Mutating an antibody Fv against a DUF2218 protein

The target is a DUF2218 domain-containing protein from Qipengyuania citrea: MTVVSQARVPTPHARKYALQLGRHWQHNLAVEESGDMRRITFPRDARGAAWSGDALVTLQPEDGILLCRIEASEPGQLEGLKGAVERHVARFAFREDGLSYDWEDVASGEPGASE

The starting Fv, numbered sequentially along each chain: VH: EVQLVQSGAEVKKPGASVKVSCKASGYTFLNHDIYWVRQAPGQGLEWIGEIDPDFYLENFNEKFKSRATLTVDTSTSTAYLELSSLRSEDTAVYYCARDFSMSYWGQGTLVTVSS VL: DIQMTQSPSSLSASVGDRVTITCKASQNIDDDLAWFQQKPGKAPKGLIRSASNLLSGVPSRFSGSGSGTDFTLTISSLQPEDFATYYCQQFYSSPFTFGQGTKVEIK

Backbone model:
Amino acid sequence: MTVVSQARVPTPHARKYALQLGRHWQHNLAVEESGDMRRITFPRDARGAAWSGDALVTLQPEDGILLCRIEASEPGQLEGLKGAVERHVARFAFREDGLSYDWEDVASGEPGASE
Amino acid sequence: EVQLVQSGAEVKKPGASVKVSCKASGYTFLNHDIYWVRQAPGQGLEWIGEIDPDFYLENFNEKFKSRATLTVDTSTSTAYLELSSLRSEDTAVYYCARDFSMSYWGQGTLVTVSS
Amino acid sequence: DIQMTQSPSSLSASVGDRVTITCKASQNIDDDLAWFQQKPGKAPKGLIRSASNLLSGVPSRFSGSGSGTDFTLTISSLQPEDFATYYCQQFYSSPFTFGQGTKVEIK
């Protein structure tokens, strides 16, 4: 079962942050590239955890927007990765007055998603 | 206030190992990487590596990768550098610093390797 | 690895002089460059990040410029406390290498 969230982060530096984070994480994690898009796989056992599956973080630069999408195996993994994305972007975002993350949890269309 | 306080000076023989600690305070430890840098007597600065305490992700200067280990203990907000198979050219002051901006530095730890 | 080459390796100057130190990267690093000051027996102190952004508490006589491969640190009017060794560092791609340093000495 997959839980998903995404945030559209207004910034003129979206491309720079995506590329910088891709270079930062590629030393330890699988990073897929498509143009300026970076997709990072976070293993289920990262930090000694035992999540039910790996997670994906997609950083997609758009005009004036960094689209951040997280696909996780469990809600706890998802919430942890929201924090990680924000913290890691912040390292490069010293010129900003803070970035606005409006995380919107999105149903994955799971047929078993019921009470 | 942000502080990085390092362990005391060490004297080692060639072939030994050394472990330098860096205790952080005044900020949320998981929010920032710890960088390790050294400076041999009369020489410049050399980046050893970094550790991301959020995901326990290590990244090394290839020169040190086979001999260096970076760890963190989040319960004590402490980072560690361990360097093995010491040689006389490893004699240096070892610094921890916070993030790539490196605006906060530890006081340095002198490691002397002599026969 | 990205090599960072500083010029000059050392210089002698008088109080009040304009001092210029250059740093050249072996490949494009955009503006991912920082400048540090180090006095003997002390940890380095950050001056500038992202080529031109002065860190808090750093005197306005310090300035940085450049992008791509060629970068400059300028001290507009050298003060007695500015006699130190200056380093550049790239943080574009690991390993995050430093220049070899530029020692600024009193004439």
């Amino acid at each position: 079962m997959t839980v998903v969230s995404q945030a559209r982060v207004p910034t003129p530096h979206a491309r720079k942050y995506a590329l910088q984070l891709g270079r930062h994480w590629q030393h330890n994690l699988a990073v897929e590239e498509s143009g300026d898009m970076r997709r990072i796989t976070f293993p289920r056992d990262a930090r000694g955890a035992a999540w039910s599956g790996d997670a994906l973080v997609t950083l997609q630069p758009e005009d004036g927007i960094l689209l951040c999408r997280i696909e996780a195996s469990e809600p706890g993994q998802l919430e942890g990765l929201k924090g990680a994305v924000e913290r890691h972007v912040a390292r490069f975002a010293f010129r900003e007055d803070g970035l606005s993350y409006d995380w919107e949890d999105v149903a994955s269309g799971e047929p078993g998603a019921s009470e | 206030e942000v502080q990085l306080v390092q362990s005391g000076a060490e004297v080692k023989k060639p072939g030994a190992s050394v472990k330098v600690s860096c205790k952080a305070s005044g900020y949320t430890f998981l929010n920032h990487d710890i960088y390790w840098v050294r400076q041999a007597p009369g020489q410049g600065l050399e980046w050893i590596g970094e550790i991301d305490p959020d995901f326990y992700l290590e990244n090394f200067n290839e020169k040190f990768k086979s001999r260096a280990t970076l760890t963190v203990d989040t319960s004590t907000s402490t980072a560690y550098l361990e360097l093995s198979s010491l040689r006389s050219e490893d004699t240096a002051v070892y610094y921890c610093a916070r993030d790539f901006s490196m605006s906060y530095w530890g006081q340095g730890t002198l490691v002397t390797v002599s026969s | 690895d990205i090599q960072m080459t500083q010029s000059p390796s050392s210089l002698s100057a008088s109080v009040g002089d304009r001092v210029t130190i250059t740093c050249k990267a072996s490949q494009n690093i955009d503006d991912d460059l920082a400048w540090f000051q180090q006095k003997p027996g002390k940890a380095p102190k950050g001056l500038i990040r992202s080529a031109s952004n002065l860190l808090s508490g750093v005197p306005s006589r310090f300035s940085g410029s450049g992008s791509g491969t060629d970068f400059t640190l300028t001290i507009s009017s050298l003060q007695p406390e500015d006699f130190a060794t200056y380093y550049c560092q790239q943080f574009y791609s690991s390993p995050f290498t430093f220049g070899q340093g530029t020692k600024v000495e009193i004439k």

All structures and effects described here come from computer prediction, and no binding was measured.

The first step is heavy-chain D52Y in CDR-H2, where the aspartate hydrogen-bonds to target H88 and forms a salt bridge with R91, both helical residues. This binder is predicted to bind far more weakly than the incumbent, the best design so far. It has no reliable docked position, perhaps because a bulky, neutral ring suits this polar site poorly.

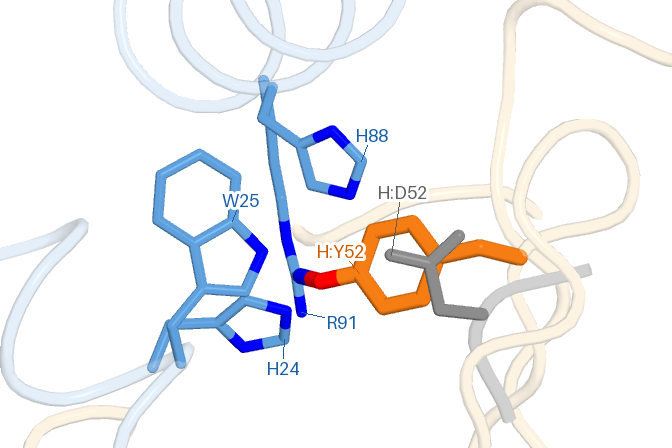
Heavy-chain D52Y near target H88 and R91, with the old side chain gray, the new one orange and target residues blue. These views use one predicted model apiece and draw its polar contacts as dashes; a bond that most other predictions lack is treated as absent in the text.

Heavy-chain D54W, also in CDR-H2, replaces an aspartate that forms salt bridges with target R47 and R87 and a backbone hydrogen bond to R47. The modelled interaction is essentially undisturbed. Tryptophan keeps the backbone bond and lies against target R47, G80, A84 and R87, while heavy-chain N31 gains a hydrogen bond to R87. Broad packing may repay the lost charge pairing.

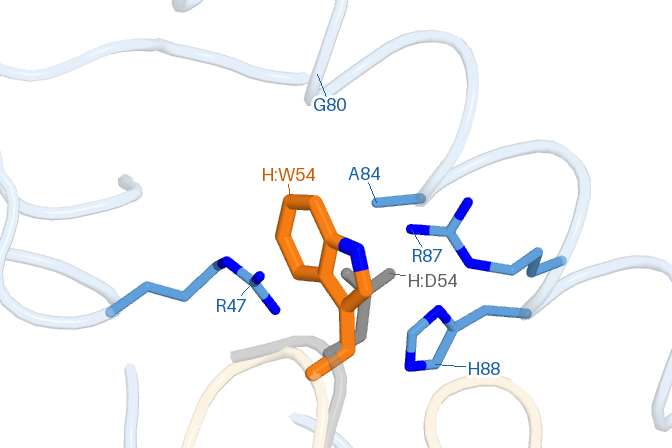
Heavy-chain D54W with target R47, G80, A84 and R87.

Heavy-chain D54S puts a small hydroxyl residue in place of the same arginine-bridging aspartate. When it is introduced, the predicted complex is far weaker, with no dependable binding mode. Serine offers neither aspartate's charge nor tryptophan's surface, which probably accounts for the loss.

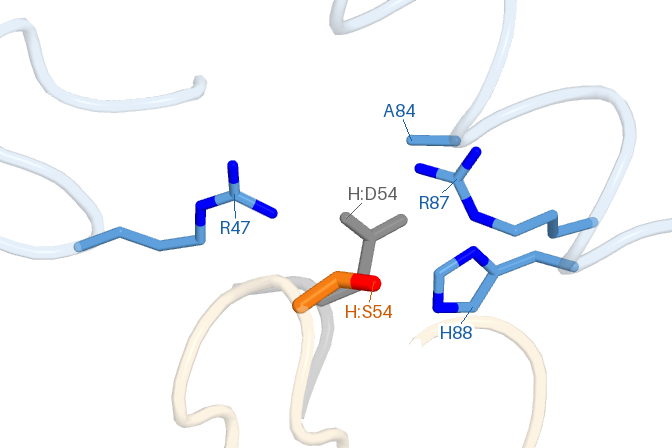
Heavy-chain D54S laid onto the incumbent's pose, near target R47 and R87.

The next step pairs heavy-chain D52N, at the contact with target H88 and R91, with light-chain N53E in CDR-L2, where asparagine rests on target F94. Predicted binding is weaker than the incumbent's. Heavy-chain N52 still bonds to H88 but loses the R91 salt bridge, and light-chain E53 only grazes F94 and R95. Either mutation could be responsible.

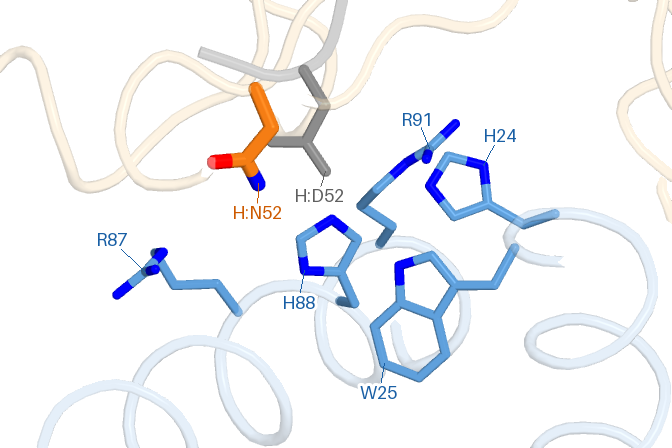
Heavy-chain D52N with target H88 and R91.

Heavy-chain D99R reverses a charge in CDR-H3 that hardly reaches target R91. The mutation leaves the computed interaction about as it was. Arginine hydrogen-bonds to target H24, but placing a positive charge near a basic surface may offset that gain.

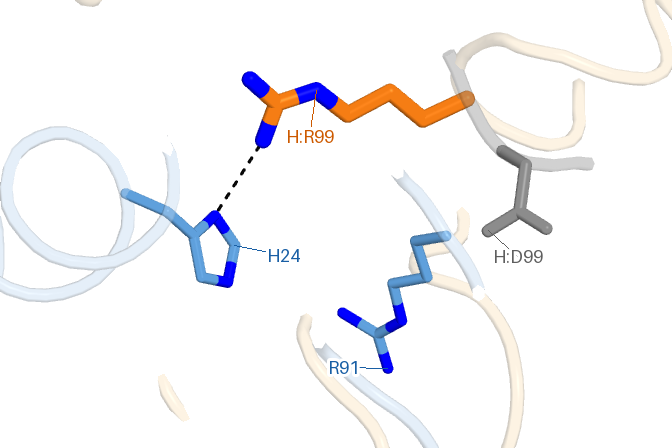
Heavy-chain D99R with target H24 and R91.

Heavy-chain D54T, at the bridge between target R47 and R87, comes with light-chain D32L. This CDR-L1 aspartate forms salt bridges with target K16 and R23 and a hydrogen bond to Q20. With both introduced, the modelled complex is far weaker and its arrangement uncertain. Each chain loses an acid facing basic residues, and their shares of the effect cannot be separated.

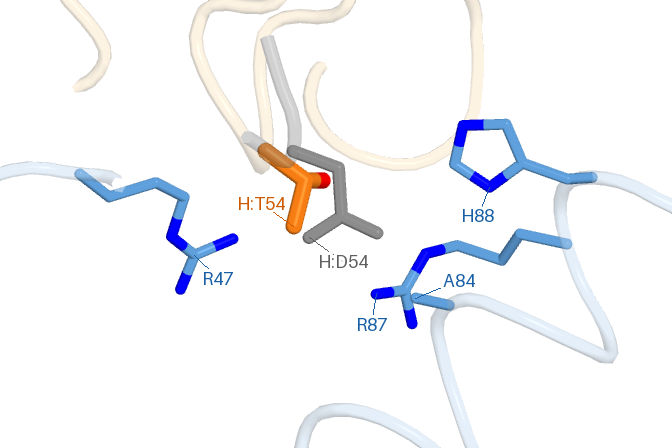
Heavy-chain D54T laid onto the incumbent's pose, near target R47 and R87.

Heavy-chain D52Y returns at the contact with target H88 and R91, now with heavy-chain F55Y, whose original phenylalanine nestles among target F42, R47, L81, A84 and H88. This binder is expected to bind far more weakly, and no trustworthy pose emerges. D52Y does the same alone, so little is learned about F55Y.

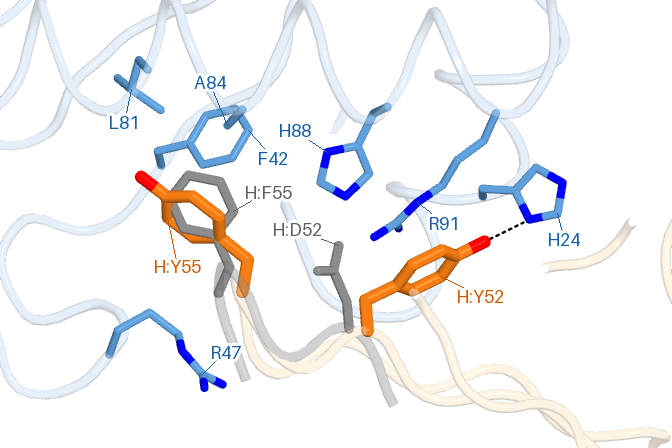
Heavy-chain D52Y and F55Y with target F42, R47, L81, A84, H88 and R91.

Light-chain D32A trims away the carboxylate that engages target K16, Q20 and R23. Due to this mutation, the predicted interaction is probably undermined. Alanine makes no lasting contact, which suggests that this basic stretch of helix prefers an acidic partner.

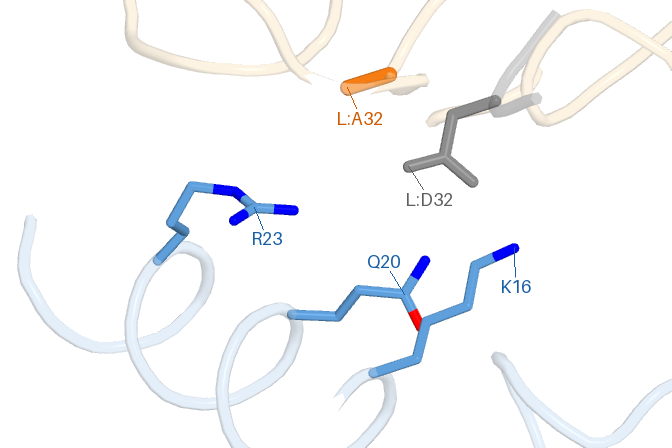
Light-chain D32A with target K16, Q20 and R23.

Heavy-chain D54N keeps the shape of the aspartate between target R47 and R87 but removes its charge. When it is introduced, the computed complex is far weaker and cannot be placed reliably. As with serine, a compact neutral side chain seems unable to replace the salt bridges.

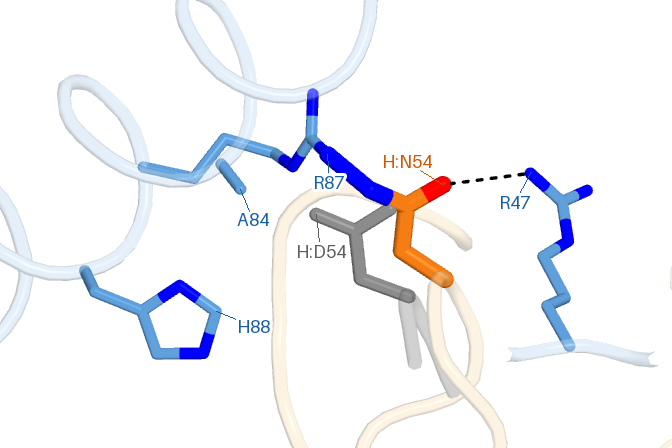
Heavy-chain D54N with target R47 and R87.

Heavy-chain N59V changes a CDR-H2 residue that leans on target H27, in a loop. This binder is predicted to bind about as strongly as the incumbent. Valine keeps the contact, so the amide appears dispensable. Elsewhere, to no net benefit, heavy-chain E50 bonds to target H24, light-chain F91 meets target F94, and light-chain S94 packs against H27.

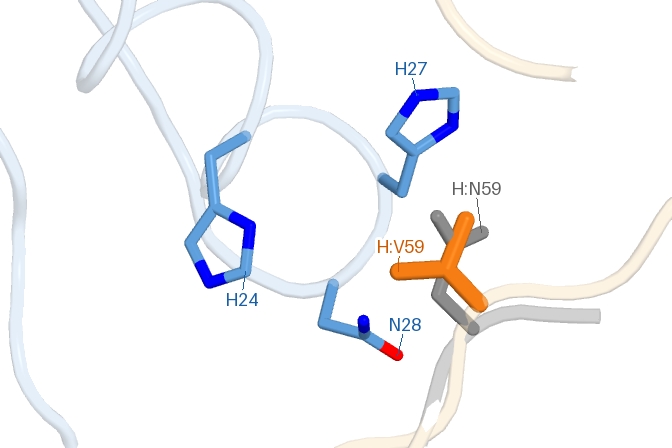
Heavy-chain N59V with target H24, H27 and N28.

Heavy-chain F55Y, now alone, adds a hydroxyl to the ring lodged among target F42, R47, L81, A84 and H88. The modelled interaction is largely undisturbed. Tyrosine exchanges the H88 contact for target A46 and keeps the rest, so this partly hydrophobic pocket appears to accept either ring.

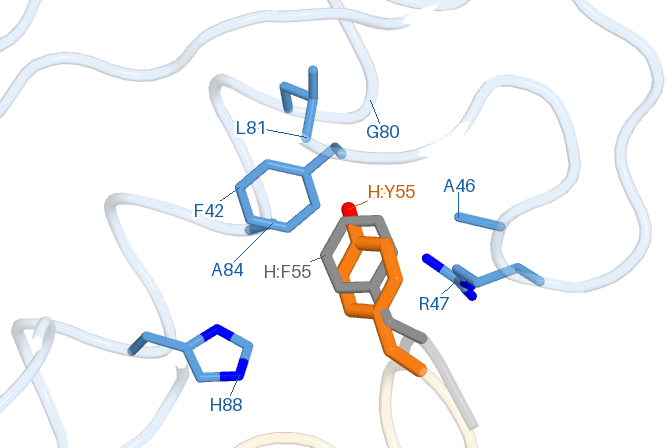
Heavy-chain F55Y with target F42, A46, R47, L81, A84 and H88.

Heavy-chain H32Y enlarges a CDR-H1 residue that only brushes target R91. With it, the predicted complex is about as tight as before. Tyrosine packs against the arginine, a common pairing that evidently adds little here.

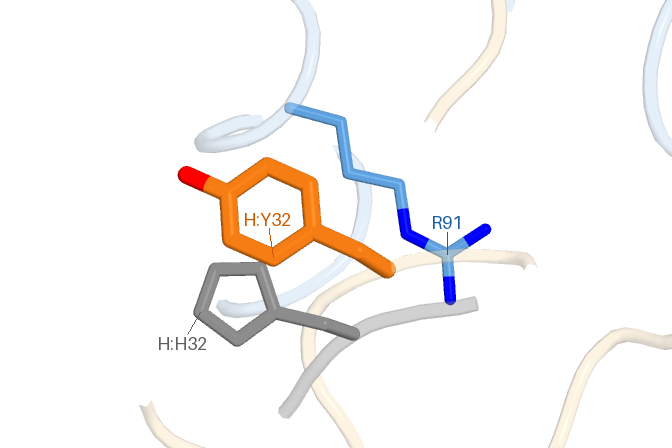
Heavy-chain H32Y with target R91.

The next step combines heavy-chain L30P, at a CDR-H1 leucine skimming target R87, with heavy-chain D52E, which lengthens the acid contacting target H88 and R91. Computed binding roughly matches the incumbent's. Proline grazes R91, while glutamate gives up the salt bridge and hydrogen-bonds to target H24 and H88. An acid at position 52 may therefore serve through the histidines, although the paired mutation clouds the comparison.

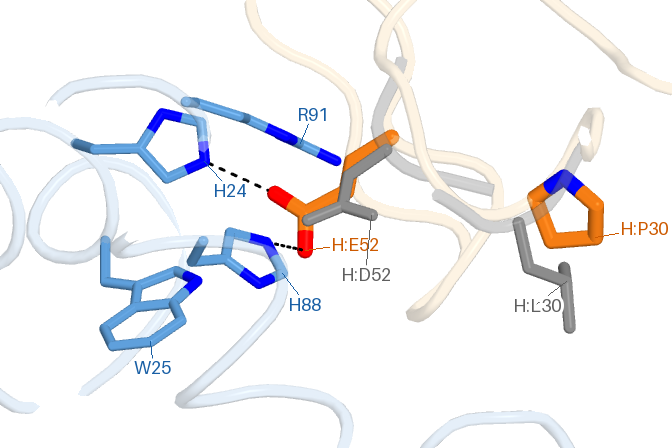
Heavy-chain D52E and L30P with target H24, H88 and R91.

Heavy-chain L57Y replaces a CDR-H2 leucine lying against target loop residues N28 and L29. Due to this mutation, the predicted interaction is reinforced, and the variant becomes the incumbent. Tyrosine packs against N28 alone, so the contacts do not explain the gain, though a flat ring may fit the loop better.

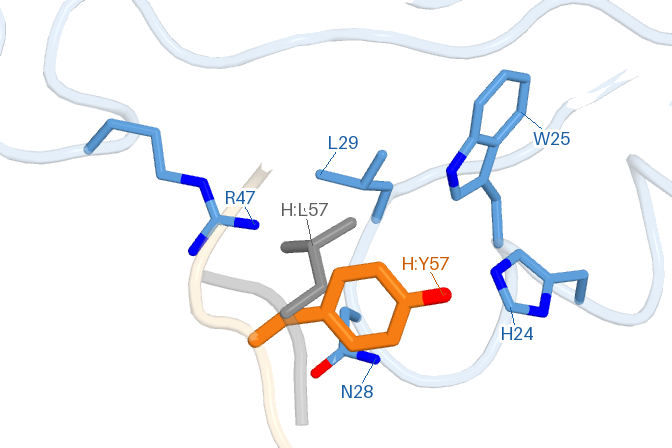
Heavy-chain L57Y with target N28 and L29.

On that background, heavy-chain N59P replaces the asparagine resting on target H27. When it is introduced, the modelled complex is weaker, so N59 stays. Proline still touches H27, but light-chain S94 loses its hydrogen bond to that histidine. Since valine is tolerated here, proline's backbone constraint is the likelier cause.

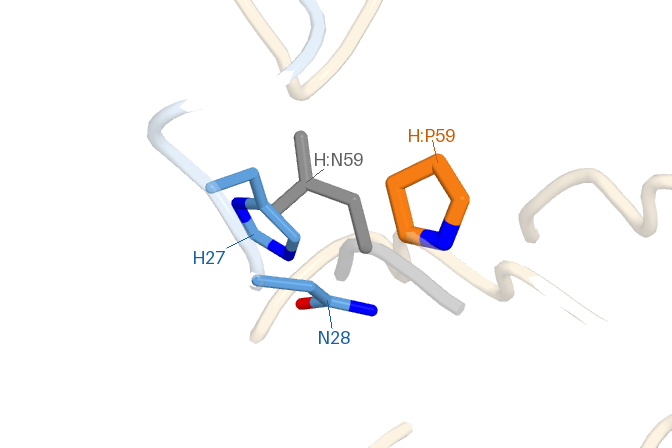
Heavy-chain N59P with target H27 and N28.

Heavy-chain L30I moves the branch point of a side chain that scarcely touches target R87 and R91. This binder is predicted to bind more strongly and takes over as the incumbent, retaining L57Y. Isoleucine packs against R87 and makes a backbone hydrogen bond to R91. Branching near the main chain may seat CDR-H1 better against the helix.

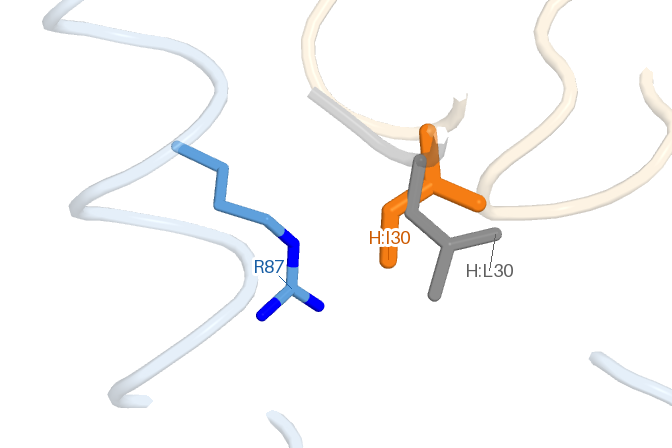
Heavy-chain L30I with target R87.

Heavy-chain E58P alters a CDR-H2 residue whose contact is a backbone hydrogen bond to target N28. The computed interaction is reinforced, and the mutation joins the incumbent. Proline preserves that bond. Heavy-chain F55 now reaches target A46 and heavy-chain Y56 reaches target R47, while heavy-chain D54 loses its backbone bond to R47. Proline may stiffen the loop in a favorable shape.

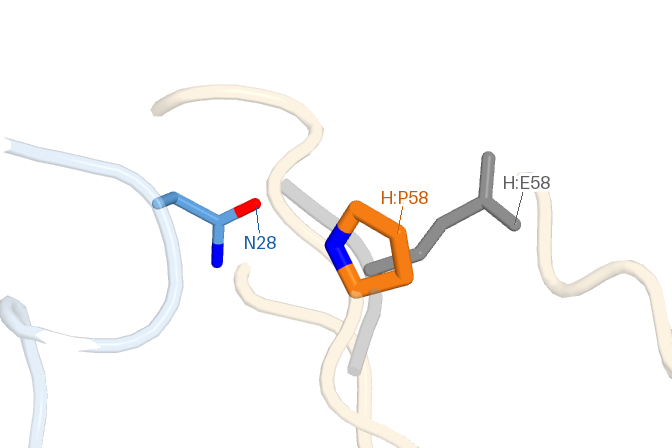
Heavy-chain E58P with target N28.

Heavy-chain P53T and Y56S come together in CDR-H2, where the proline has no persistent target contact and the tyrosine lies against target R47. When they are introduced, the predicted complex is tighter, and both are kept. Threonine only brushes target R91, serine makes no stable contact, and heavy-chain N59 loses a hydrogen bond it had formed with target H27. These contacts do not explain the gain, and neither mutation can be credited alone.

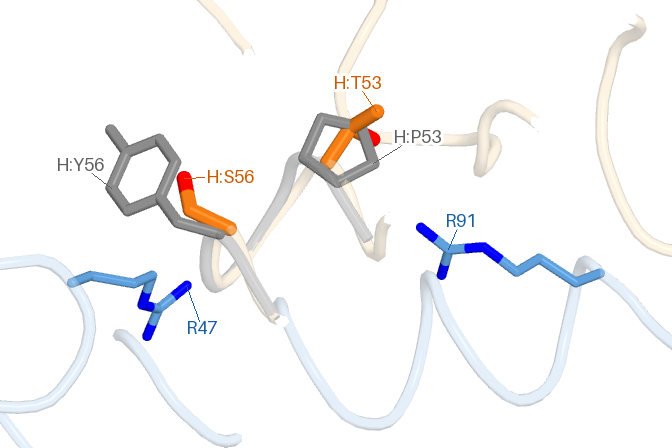
Heavy-chain P53T and Y56S with target R47 and R91.

The best design overall carries heavy-chain L30I, P53T, Y56S, L57Y and E58P. It is predicted to bind far more strongly than the start, with a confidently modelled interface: VH: EVQLVQSGAEVKKPGASVKVSCKASGYTFINHDIYWVRQAPGQGLEWIGEIDTDFSYPNFNEKFKSRATLTVDTSTSTAYLELSSLRSEDTAVYYCARDFSMSYWGQGTLVTVSS VL: DIQMTQSPSSLSASVGDRVTITCKASQNIDDDLAWFQQKPGKAPKGLIRSASNLLSGVPSRFSGSGSGTDFTLTISSLQPEDFATYYCQQFYSSPFTFGQGTKVEIK

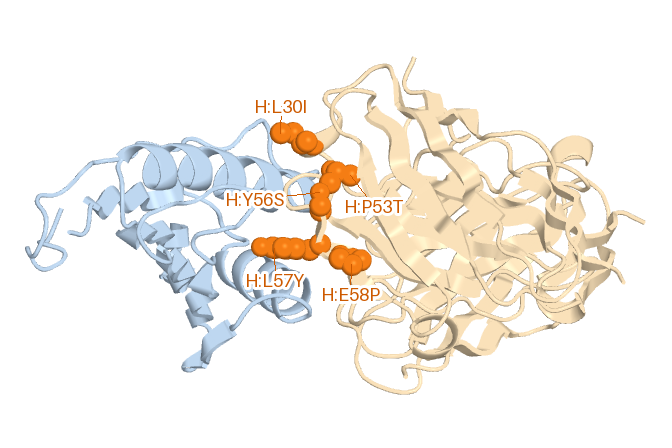
The final complex, with the target pale blue, the binder pale orange and the mutated side chains as orange spheres.

Against this basic surface, the predictions favor keeping the acids. Heavy-chain D54 pairs with target R47 and R87, and of its replacements only tryptophan holds level. Heavy-chain position 52 appears to want an acid, which in the final model bonds to target H24 and H88. Light-chain D32 pairs with target K16 and R23 and is probably worth keeping. Heavy-chain D33 and light-chain D31 also form salt bridges, and heavy-chain F100 packs against target F92, but these are untested.

Around the acids, the predictions favor an aromatic ring at heavy-chain 55 for the pocket by target F42, isoleucine at heavy-chain 30 against target R87, and tyrosine and proline at heavy-chain 57 and 58 beside target N28, together with the heavy-chain T53 and S56 pair. They disfavor tyrosine at heavy-chain 52, small neutral residues at heavy-chain 54 and proline at heavy-chain 59.